# Redesigning a minibinder for a bacterial ankyrin repeat protein

The target is a bacterial ankyrin repeat domain-containing protein.

Target sequence: MASKRVTRAHLKLAVENEQWDLLDRLLEVDRTHMNDPSYFTDTWGEWWGLLMECIRRDREDGVRILLKHGADRNMGNLGDCIPESPLEAAAEKKEILALLKNEKASEYRRKTDPPLPEPNAGDQRVNGQGQIAEETGLLFQMEGLE

Starting minibinder sequence: PTKEEVKKRMNEVLESDDPAEMLRFVRLVASQIKSGEPLLSKNKIQLLKYKVKPYADDGNPELAEALKGLN

A model of the two together, with the target as the first chain:
């Protein structure tokens, strides 16, 4: 029962600050706002979401995380101006282009987590160790980081 | 409401994650469509649909029903 929600602001800051491990943790908690199309805008009145921002910044880790959590890989910029698809934005970015074309779920392993043992298929939250994310999942709150 | 007011509220909705604001604005735009005089362009109405859909899908039946009015 996680009544605490991850807001647009939490996800936007994680992407703007390129805090990929944080982004991954936030999306494990709450994906409600992941496909919001209006995180970023320009003076031309176009709007785009988190995936397009990671593509435009050429940040493969951000793309991997968003695709891992089920981001809409077809959502480009929106508005009254010339549309650009994720594939078009990634045309000269071979690694990201390959991720966008891959139909299987993307992988991302946080740099701060220990490597998982290959035979361990379980979630580390099982057996009372769970809720580390819930207990510390408020680390991204401004007050909770203290 | 004027075109400028609707454009300003559209931008406020786009920068928000508050479903109550979305619902009020979606209902306004839907009523304008029904009356045949929407103040938002077709592309902006499509953007509004994409903005609202994740929140409607996250268990907000009023918003999901209102979204149908944007056709």
């Amino acid at each position: 029962m996680a009544s605490k929600r991850v807001t647009r602001a939490h996800l936007k800051l994680a992407v703007e600050n390129e805090q990929w491990d944080l982004l991954d943790r936030l999306l494990e908690v709450d994906r409600t706002h992941m496909n919001d199309p209006s995180y970023f805008t320009d003076t031309w009145g176009e709007w785009w979401g988190l995936l397009m921002e990671c593509i435009r910044r050429d940040r493969e880790d951000g793309v991997r995380i968003l695709l891992k959590h089920g981001a809409d890989r077809n959502m480009g910029n929106l508005g009254d101006c010339i549309p650009e698809s994720p594939l078009e934005a990634a045309a000269e970015k071979k690694e990201i282009l390959a991720l966008l074309k891959n139909e299987k779920a993307s992988e991302y392993r946080r740099k701060t987590d220990p490597p998982l043992p290959e035979p361990n298929a379980g979630d580390q939250r099982v057996n009372g160790q769970g809720q580390i994310a819930e207990e510390t999942g408020l680390l991204f709150q401004m007050e909770g980081l203290e | 409401p004027t075109k400028e007011e609707v454009k300003k509220r559209m931008n406020e909705v786009l920068e928000s994650d508050d479903p109550a604001e979305m619902l009020r604005f979606v209902r306004l735009v839907a009523s304008q469509i029904k009356s045949g005089e929407p103040l938002l362009s077709k592309n902006k109405i499509q953007l509004l649909k994409y903005k609202v859909k994740p929140y409607a899908d996250d268990g907000n039946p009023e918003l999901a029903e209102a979204l149908k009015g944007l056709n």

Every structure here is computed, and every effect on binding is an estimate from those models that has not been tested in the lab.

## Trial 1: Ser16 to Gly

What happens when the binder's loop residue Ser16 becomes Gly?

Result: The substitution is predicted to be beneficial. Serine only grazes the target's Arg8 and Asp36, and glycine keeps just the faint contact with Arg8, so the contacts do not explain the gain. Glycine allows backbone angles that other residues resist, which may help the loop settle. Gly16 enters the working design, the best version so far and the baseline for the next trial.

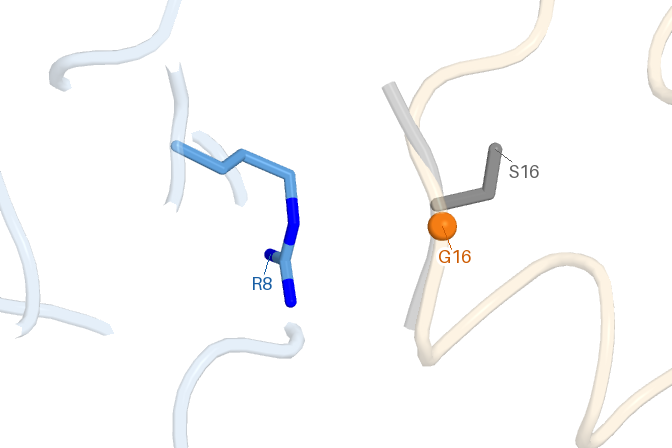
Ser16 to Gly near the target's Arg8, with the old side chain in gray, the new residue in orange and the target in blue. Dashes in these pictures mark polar contacts in a single prediction; the description keeps to bonds found in a majority of the models.

## Trial 2: Glu15 to Ala

How does the binder respond to trimming Glu15, in its first helix, to Ala?

Result: The change is predicted to be neutral. Glutamate rests against the target's Trp47. Alanine gives up that contact, while its backbone forms a hydrogen bond to the target's Arg8. The loss and gain may cancel, or the glutamate may contribute little. The working design keeps Glu15.

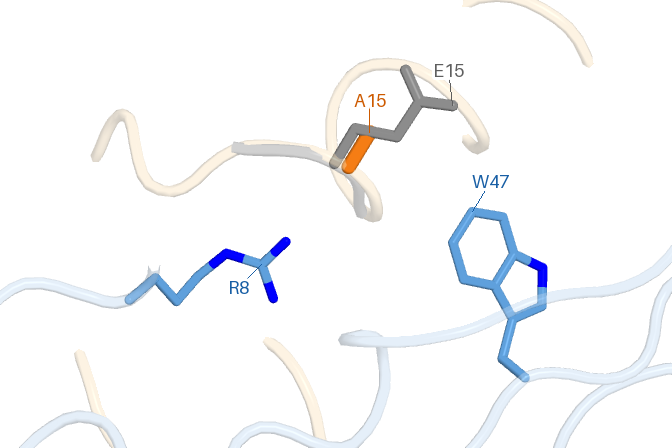
Glu15 to Ala, with the target's Arg8 and Trp47.

## Trial 3: Tyr50 to Gln

What does Gln do in place of Tyr50, in the binder's third helix?

Result: It is predicted to be severely damaging. Tyrosine lies against a nonpolar patch formed by the target's Pro37, Met75 and Leu78. With glutamine, the binder cannot be placed reliably on the target. A smaller, polar side chain probably cannot cover this patch as the aromatic ring does, and Tyr50 stays.

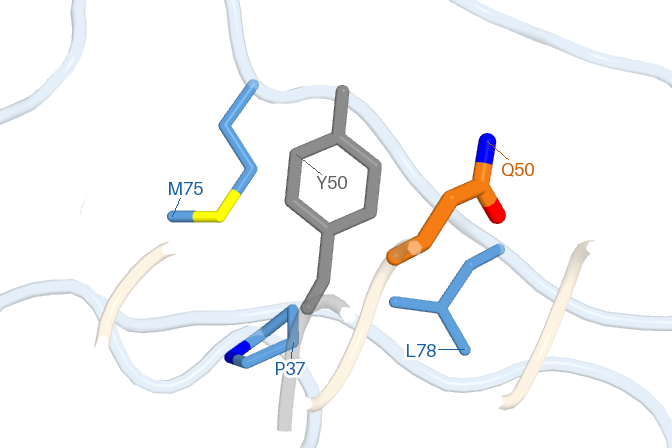
Tyr50 to Gln beside the target's Pro37, Met75 and Leu78.

## Trial 4: Lys51 to Pro

And if the next residue in that helix, Lys51, becomes Pro?

Result: Proline is predicted to be strongly deleterious. Although it sits near the positive charge of the target's Arg8, lysine forms a salt bridge with target Asp36, hydrogen bonds to Ser38 and presses against Pro37. Proline replaces all this with packing against Arg8, and the binder shifts, losing the hydrogen bond from its Leu14 backbone to target Ser38. Both the missing amine and proline's tendency to distort helices could be responsible.

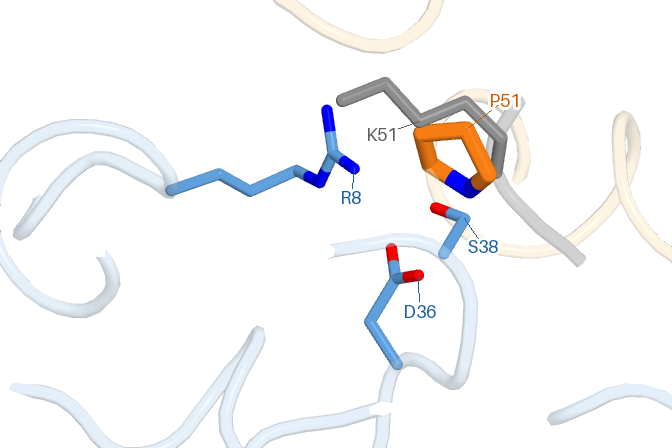
Lys51 to Pro with the target's Arg8, Asp36 and Ser38, the old binder superimposed on the new pose.

## Trial 5: Leu14 to Tyr

How does Tyr fare in place of Leu14, in the binder's first helix?

Result: The predicted effect is highly damaging. Leucine nestles against the target's Ser38 and Trp47, and its backbone hydrogen bonds to Ser38. The tyrosine variant yields no trustworthy bound arrangement. Its long, rigid ring may not fit the space beside Trp47.

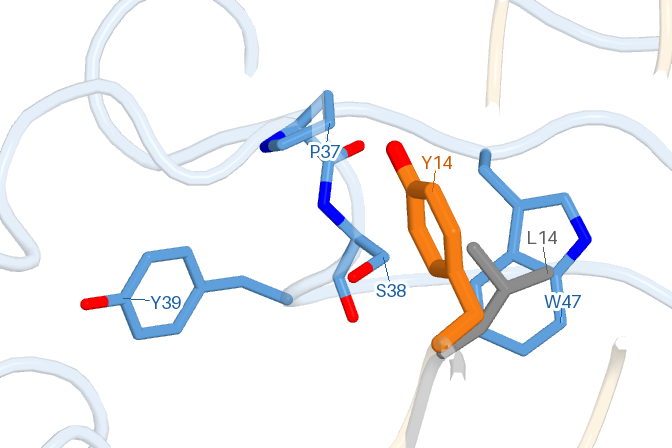
Leu14 to Tyr, with the variant overlaid on the earlier design's pose among the target's Pro37, Ser38, Tyr39 and Trp47.

## Trial 6: Leu14 to Glu

What about changing the same Leu14 to Glu?

Result: This substitution is predicted to be strongly deleterious too. Leucine's fit against the target's Ser38 and Trp47 again gives way to a complex too uncertain to interpret. Glutamate is closer to leucine in size, but it would bring a charge against the tryptophan ring, where shedding water is likely to be costly.

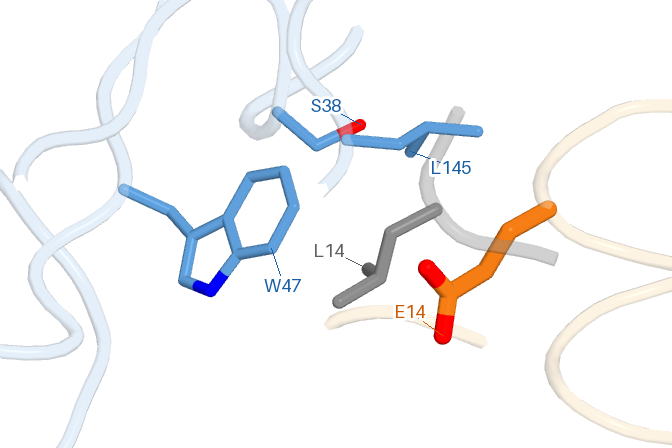
Leu14 to Glu, shown with the target's Ser38, Trp47 and Leu145.

## Trial 7: Leu47 to Thr

What follows from replacing Leu47, in the binder's third helix, with Thr?

Result: Threonine is predicted to be very damaging. The binder's leucine spans the target's Pro37, Trp47 and Leu78, whereas threonine reaches only Leu78. The binder moves, its Asn43 losing contact with target Asp80 and its Lys51 with target Pro37. Threonine seems too short, and perhaps too polar, to fill this hydrophobic site.

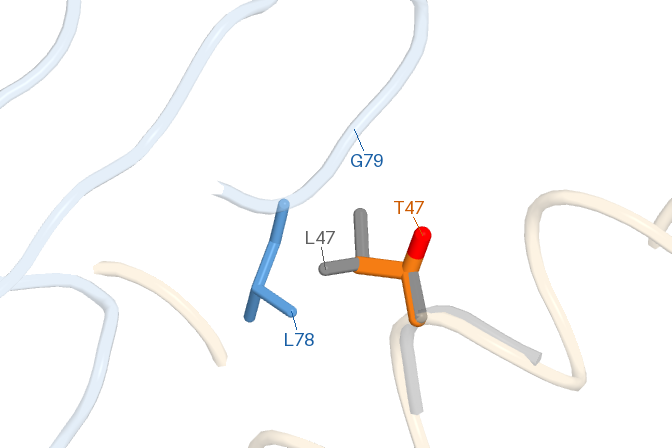
Leu47 to Thr near the target's Leu78 and Gly79, with the old binder aligned to the new pose.

## Trial 8: Asn43 to Leu

How does exchanging Asn43 for Leu, early in the third helix, affect the binder?

Result: The exchange is predicted to be highly deleterious. Asparagine sits against the target's Asp80. Leucine instead meets the target's Leu139 and Glu143 in a shifted pose, and the binder loses both the Ser41 hydrogen bond to Asp80 and the Tyr50 contact with target Pro37. A nonpolar side chain may be a poor neighbor for the charged Asp80.

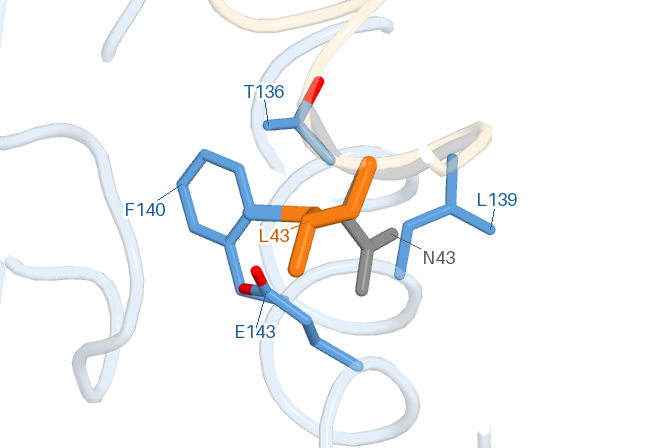
Asn43 to Leu with the target's Thr136, Leu139, Phe140 and Glu143, the old binder overlaid on the new pose.

## Trial 9: Ser41 to Gln

What if the binder's loop residue Ser41 is lengthened to Gln?

Result: The change is predicted to be damaging. Serine hydrogen bonds to the target's Asp80, while glutamine finds no lasting partner. The binder's Asn43 picks up a hydrogen bond to Asp80, but both it and Lys44 stop packing against that residue. Serine's short reach probably suits the close approach here, and Ser41 is retained.

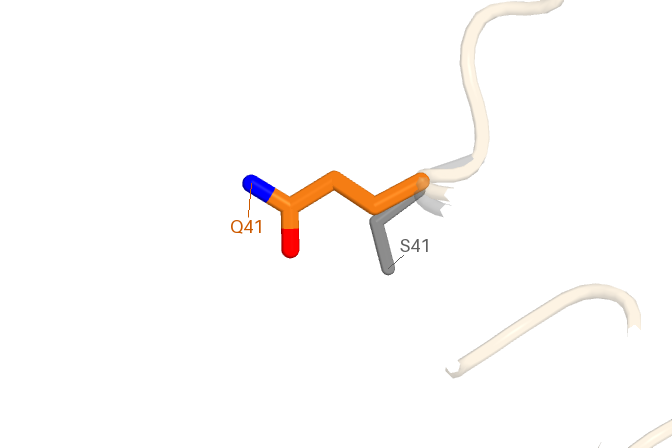
Ser41 to Gln, with the old binder superimposed on the new pose and no target residue close enough to draw.

## Trial 10: Asp17 to Leu

What comes of turning Asp17, in the loop after the binder's first helix, into Leu?

Result: A strongly deleterious effect is predicted. Aspartate lies against the target's Arg8. Leucine leaves that residue and only brushes the target's Glu134 as the binder changes position. A small acidic group plausibly suits the positively charged arginine better than a hydrocarbon does, even without a salt bridge.

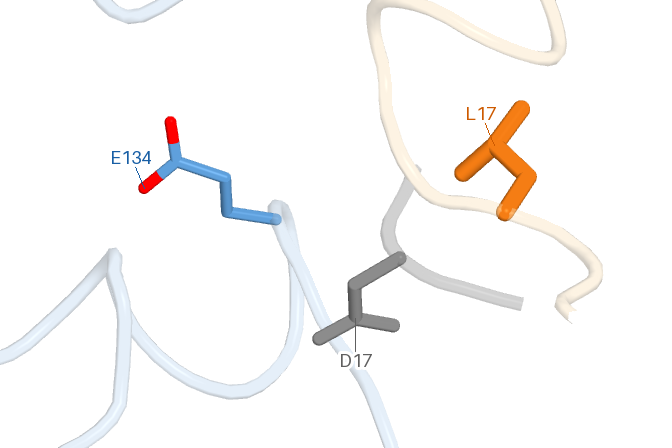
Asp17 to Leu near the target's Glu134, with the old binder aligned to the new pose.

## Trial 11: Leu47 to Ile

How does the binder's Leu47 compare with its isomer, Ile?

Result: Isoleucine is predicted to be severely damaging. It keeps contact with the target's Leu78 and adds Gly79, but loses Pro37 and Trp47. The pose changes, and the binder's Ser41, Asn43 and Lys44 lose contacts with target Asp80. Like threonine, isoleucine branches right next to the backbone, which suggests that this site needs leucine's shape as well as its hydrophobicity.

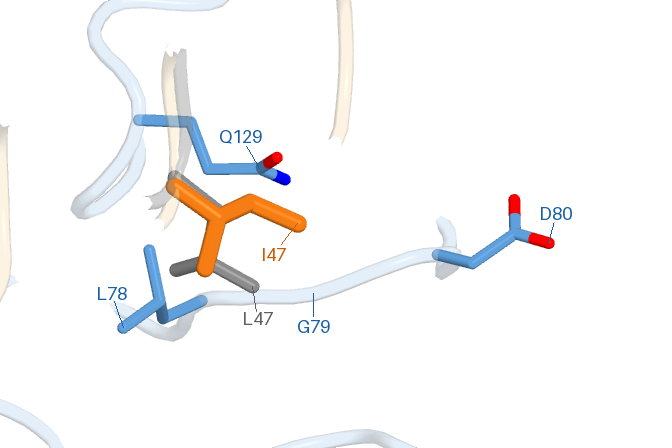
Leu47 to Ile with the target's Leu78, Gly79, Asp80 and Gln129, the old binder overlaid on the new pose.

## Trial 12: Asp58 to Val

What is the effect of swapping Asp58, in the loop after the binder's third helix, for Val?

Result: The swap is predicted to be deleterious. Aspartate forms a salt bridge with the target's Arg5 and leans on Thr32. Valine cannot pair with arginine and only skims Thr32. The lost charge pairing is the likely cost, and a new contact between binder Asn43 and target Gly79 does not make up for it.

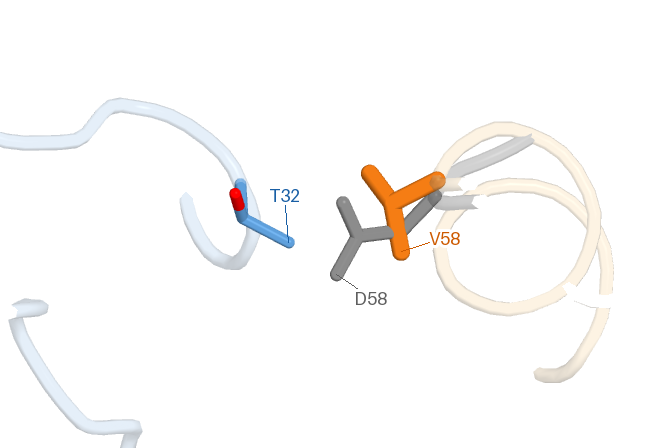
Asp58 to Val beside the target's Thr32, with the old binder superimposed on the new pose.

## Trial 13: Gly16 to Glu

What happens when the working design's Gly16 becomes Glu?

Result: Glutamate is predicted to be damaging. It loses glycine's light touch on the target's Arg8 and makes no consistent contact of its own. The neighboring binder residue, Asp17, gains a salt bridge with Arg8 but also comes near the negative charge of target Asp36. Glycine's lead over both serine and glutamate suggests that this loop benefits from flexibility or lack of bulk, and Gly16 stays.

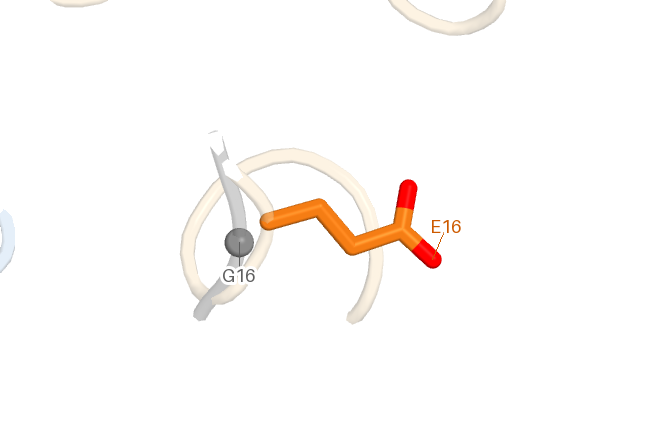
Gly16 to Glu, with no target residue near enough to show.

## Trial 14: Leu14 to Met

How does the binder fare with Leu14 changed to Met?

Result: The substitution is predicted to be highly damaging. Methionine preserves the backbone hydrogen bond to the target's Ser38 and the contact with Trp47, but no longer packs against Ser38. Farther away, the binder's Ser41, Asn43 and Lys44 lose contacts with target Asp80. Taken with tyrosine and glutamate, this suggests that leucine's compact, branched shape helps seat the whole binder.

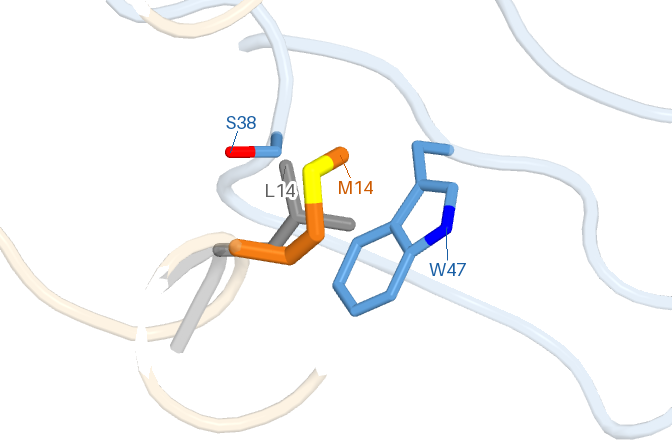
Leu14 to Met next to the target's Ser38 and Trp47.

## Trial 15: Asn43 to Tyr

What does Tyr do in place of the binder's Asn43?

Result: It is predicted to be strongly deleterious. Where asparagine fits against the target's Asp80, tyrosine hardly meets it. The binder's Ser41 and Lys44 also lose contacts with Asp80, and its Tyr50 comes away from target Pro37. Leucine and tyrosine are both larger and more hydrophobic than asparagine, so a small polar residue appears to suit this position.

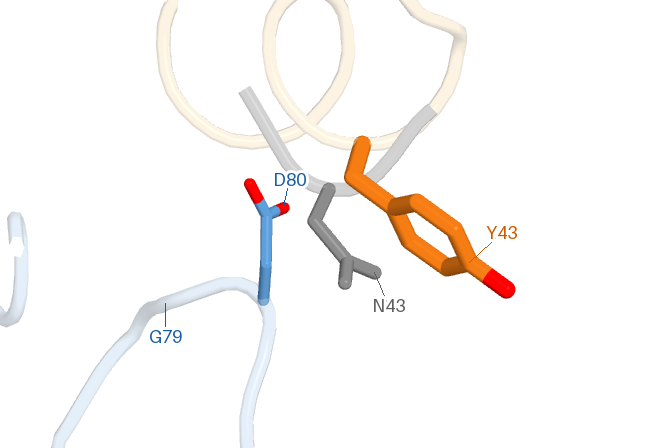
Asn43 to Tyr, with the target's Gly79 and Asp80.

## Trial 16: Glu21 to Leu

What if Glu21, in the binder's second helix, becomes Leu?

Result: The change is predicted to be advantageous. Neither residue makes a persistent contact with the target, so direct contacts do not account for it. A hydrogen bond appears between the binder's Glu15 backbone and target Arg8, but that bond also turns up in variants that fare worse. Leucine may instead help stabilize the binder's own fold. Leu21 joins Gly16 in the working design.

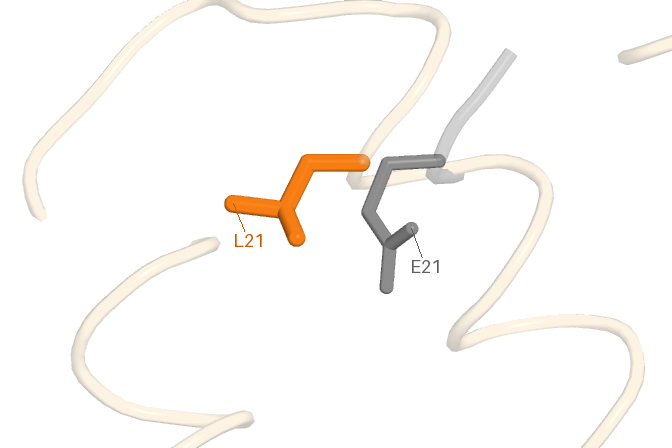
Glu21 to Leu, with no target residue within drawing range.

## Trial 17: Asp58 to Asn

How does the binder's Asp58 compare with its amide counterpart, Asn?

Result: Asparagine is predicted to be deleterious. In the current working design, aspartate forms a salt bridge with the target's Lys4 and rests on Thr32. Asparagine keeps the Thr32 contact and adds a hydrogen bond to it, but loses the salt bridge. Since valine and the similarly shaped asparagine both fall short, the negative charge probably matters, and Asp58 remains.

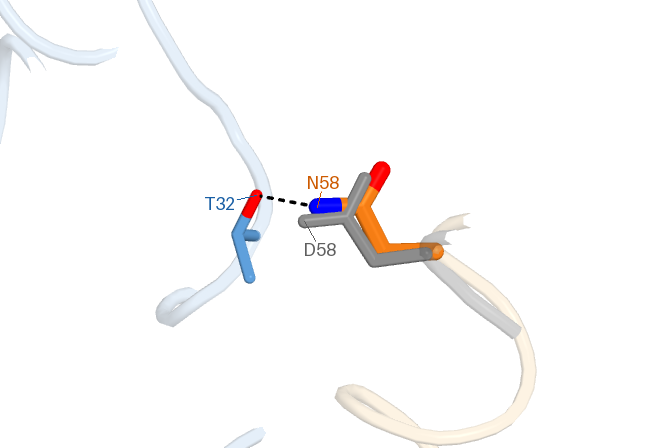
Asp58 to Asn beside the target's Thr32, with the old binder aligned to the new pose.

## Trial 18: Pro54 to Ile

What follows when Pro54, in the binder's third helix, is replaced by Ile?

Result: A beneficial effect is predicted. Proline only grazes the target's Thr32, whereas isoleucine packs against Thr32, Asn35 and Asp36. Elsewhere, binder Asp58 pairs with target Arg5, binder Asn43 takes over from Leu47 against target Gly79, and binder Tyr55 loses its hydrogen bond to Asp36. Isoleucine probably fills space that proline leaves open, and it may also make the helix more regular. Ile54 is carried forward.

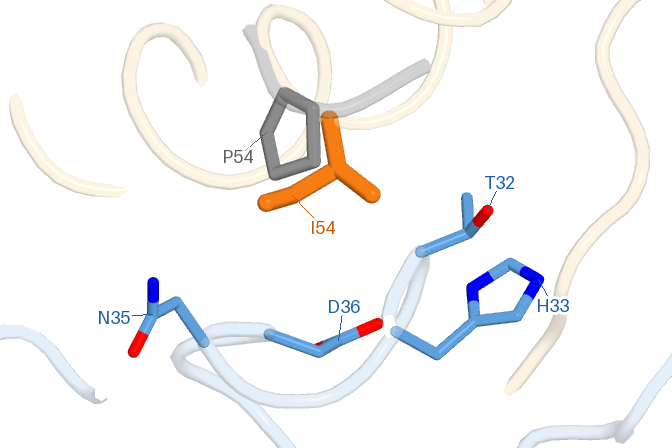
Pro54 to Ile among the target's Thr32, His33, Asn35 and Asp36.

## The final design

The best design overall combines Ser16 to Gly, Glu21 to Leu and Pro54 to Ile. Together they are predicted to be highly advantageous relative to the starting binder, and the interface is modeled with confidence.

Final sequence: PTKEEVKKRMNEVLEGDDPALMLRFVRLVASQIKSGEPLLSKNKIQLLKYKVKIYADDGNPELAEALKGLN

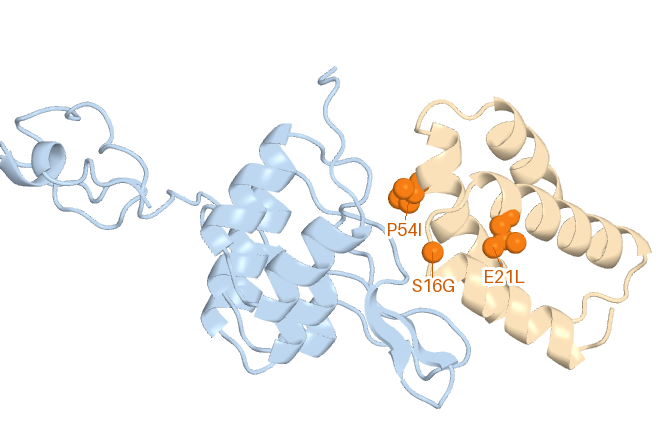
The whole final complex, with the target in pale blue, the binder in pale orange and the side chains that differ from the start as orange spheres.

## What this target wants from a binder

The predictions favor a closely fitted hydrophobic center. Binder Leu14 sits against the target's Ser38 and Trp47, binder Leu47 spans the target's Pro37, Trp47 and Leu78, and binder Tyr50 covers the target's Pro37, Met75 and Leu78. The polar replacements tried here are strongly disfavored, as are even Met at position 14 and Ile at position 47.

Around that center, the models favor matched polar groups on the binder: small Ser41 and Asn43 beside target Asp80, positive Lys51 against target Asp36, and negative Asp58 within reach of target Arg5 or Lys4. Asp is also preferred to Leu at binder position 17, although its contact with target Arg8 is not a steady part of the final interface. The changes to avoid are bulk near Asp80, proline at binder position 51 and loss of the charge at 58.

The predicted gains lie outside the center. At binder position 54, isoleucine is favored over proline and reaches the target loop around Thr32, Asn35 and Asp36. Glycine at 16 and leucine at 21 are favored with little or no target contact, perhaps because they help the binder adopt the shape that fits.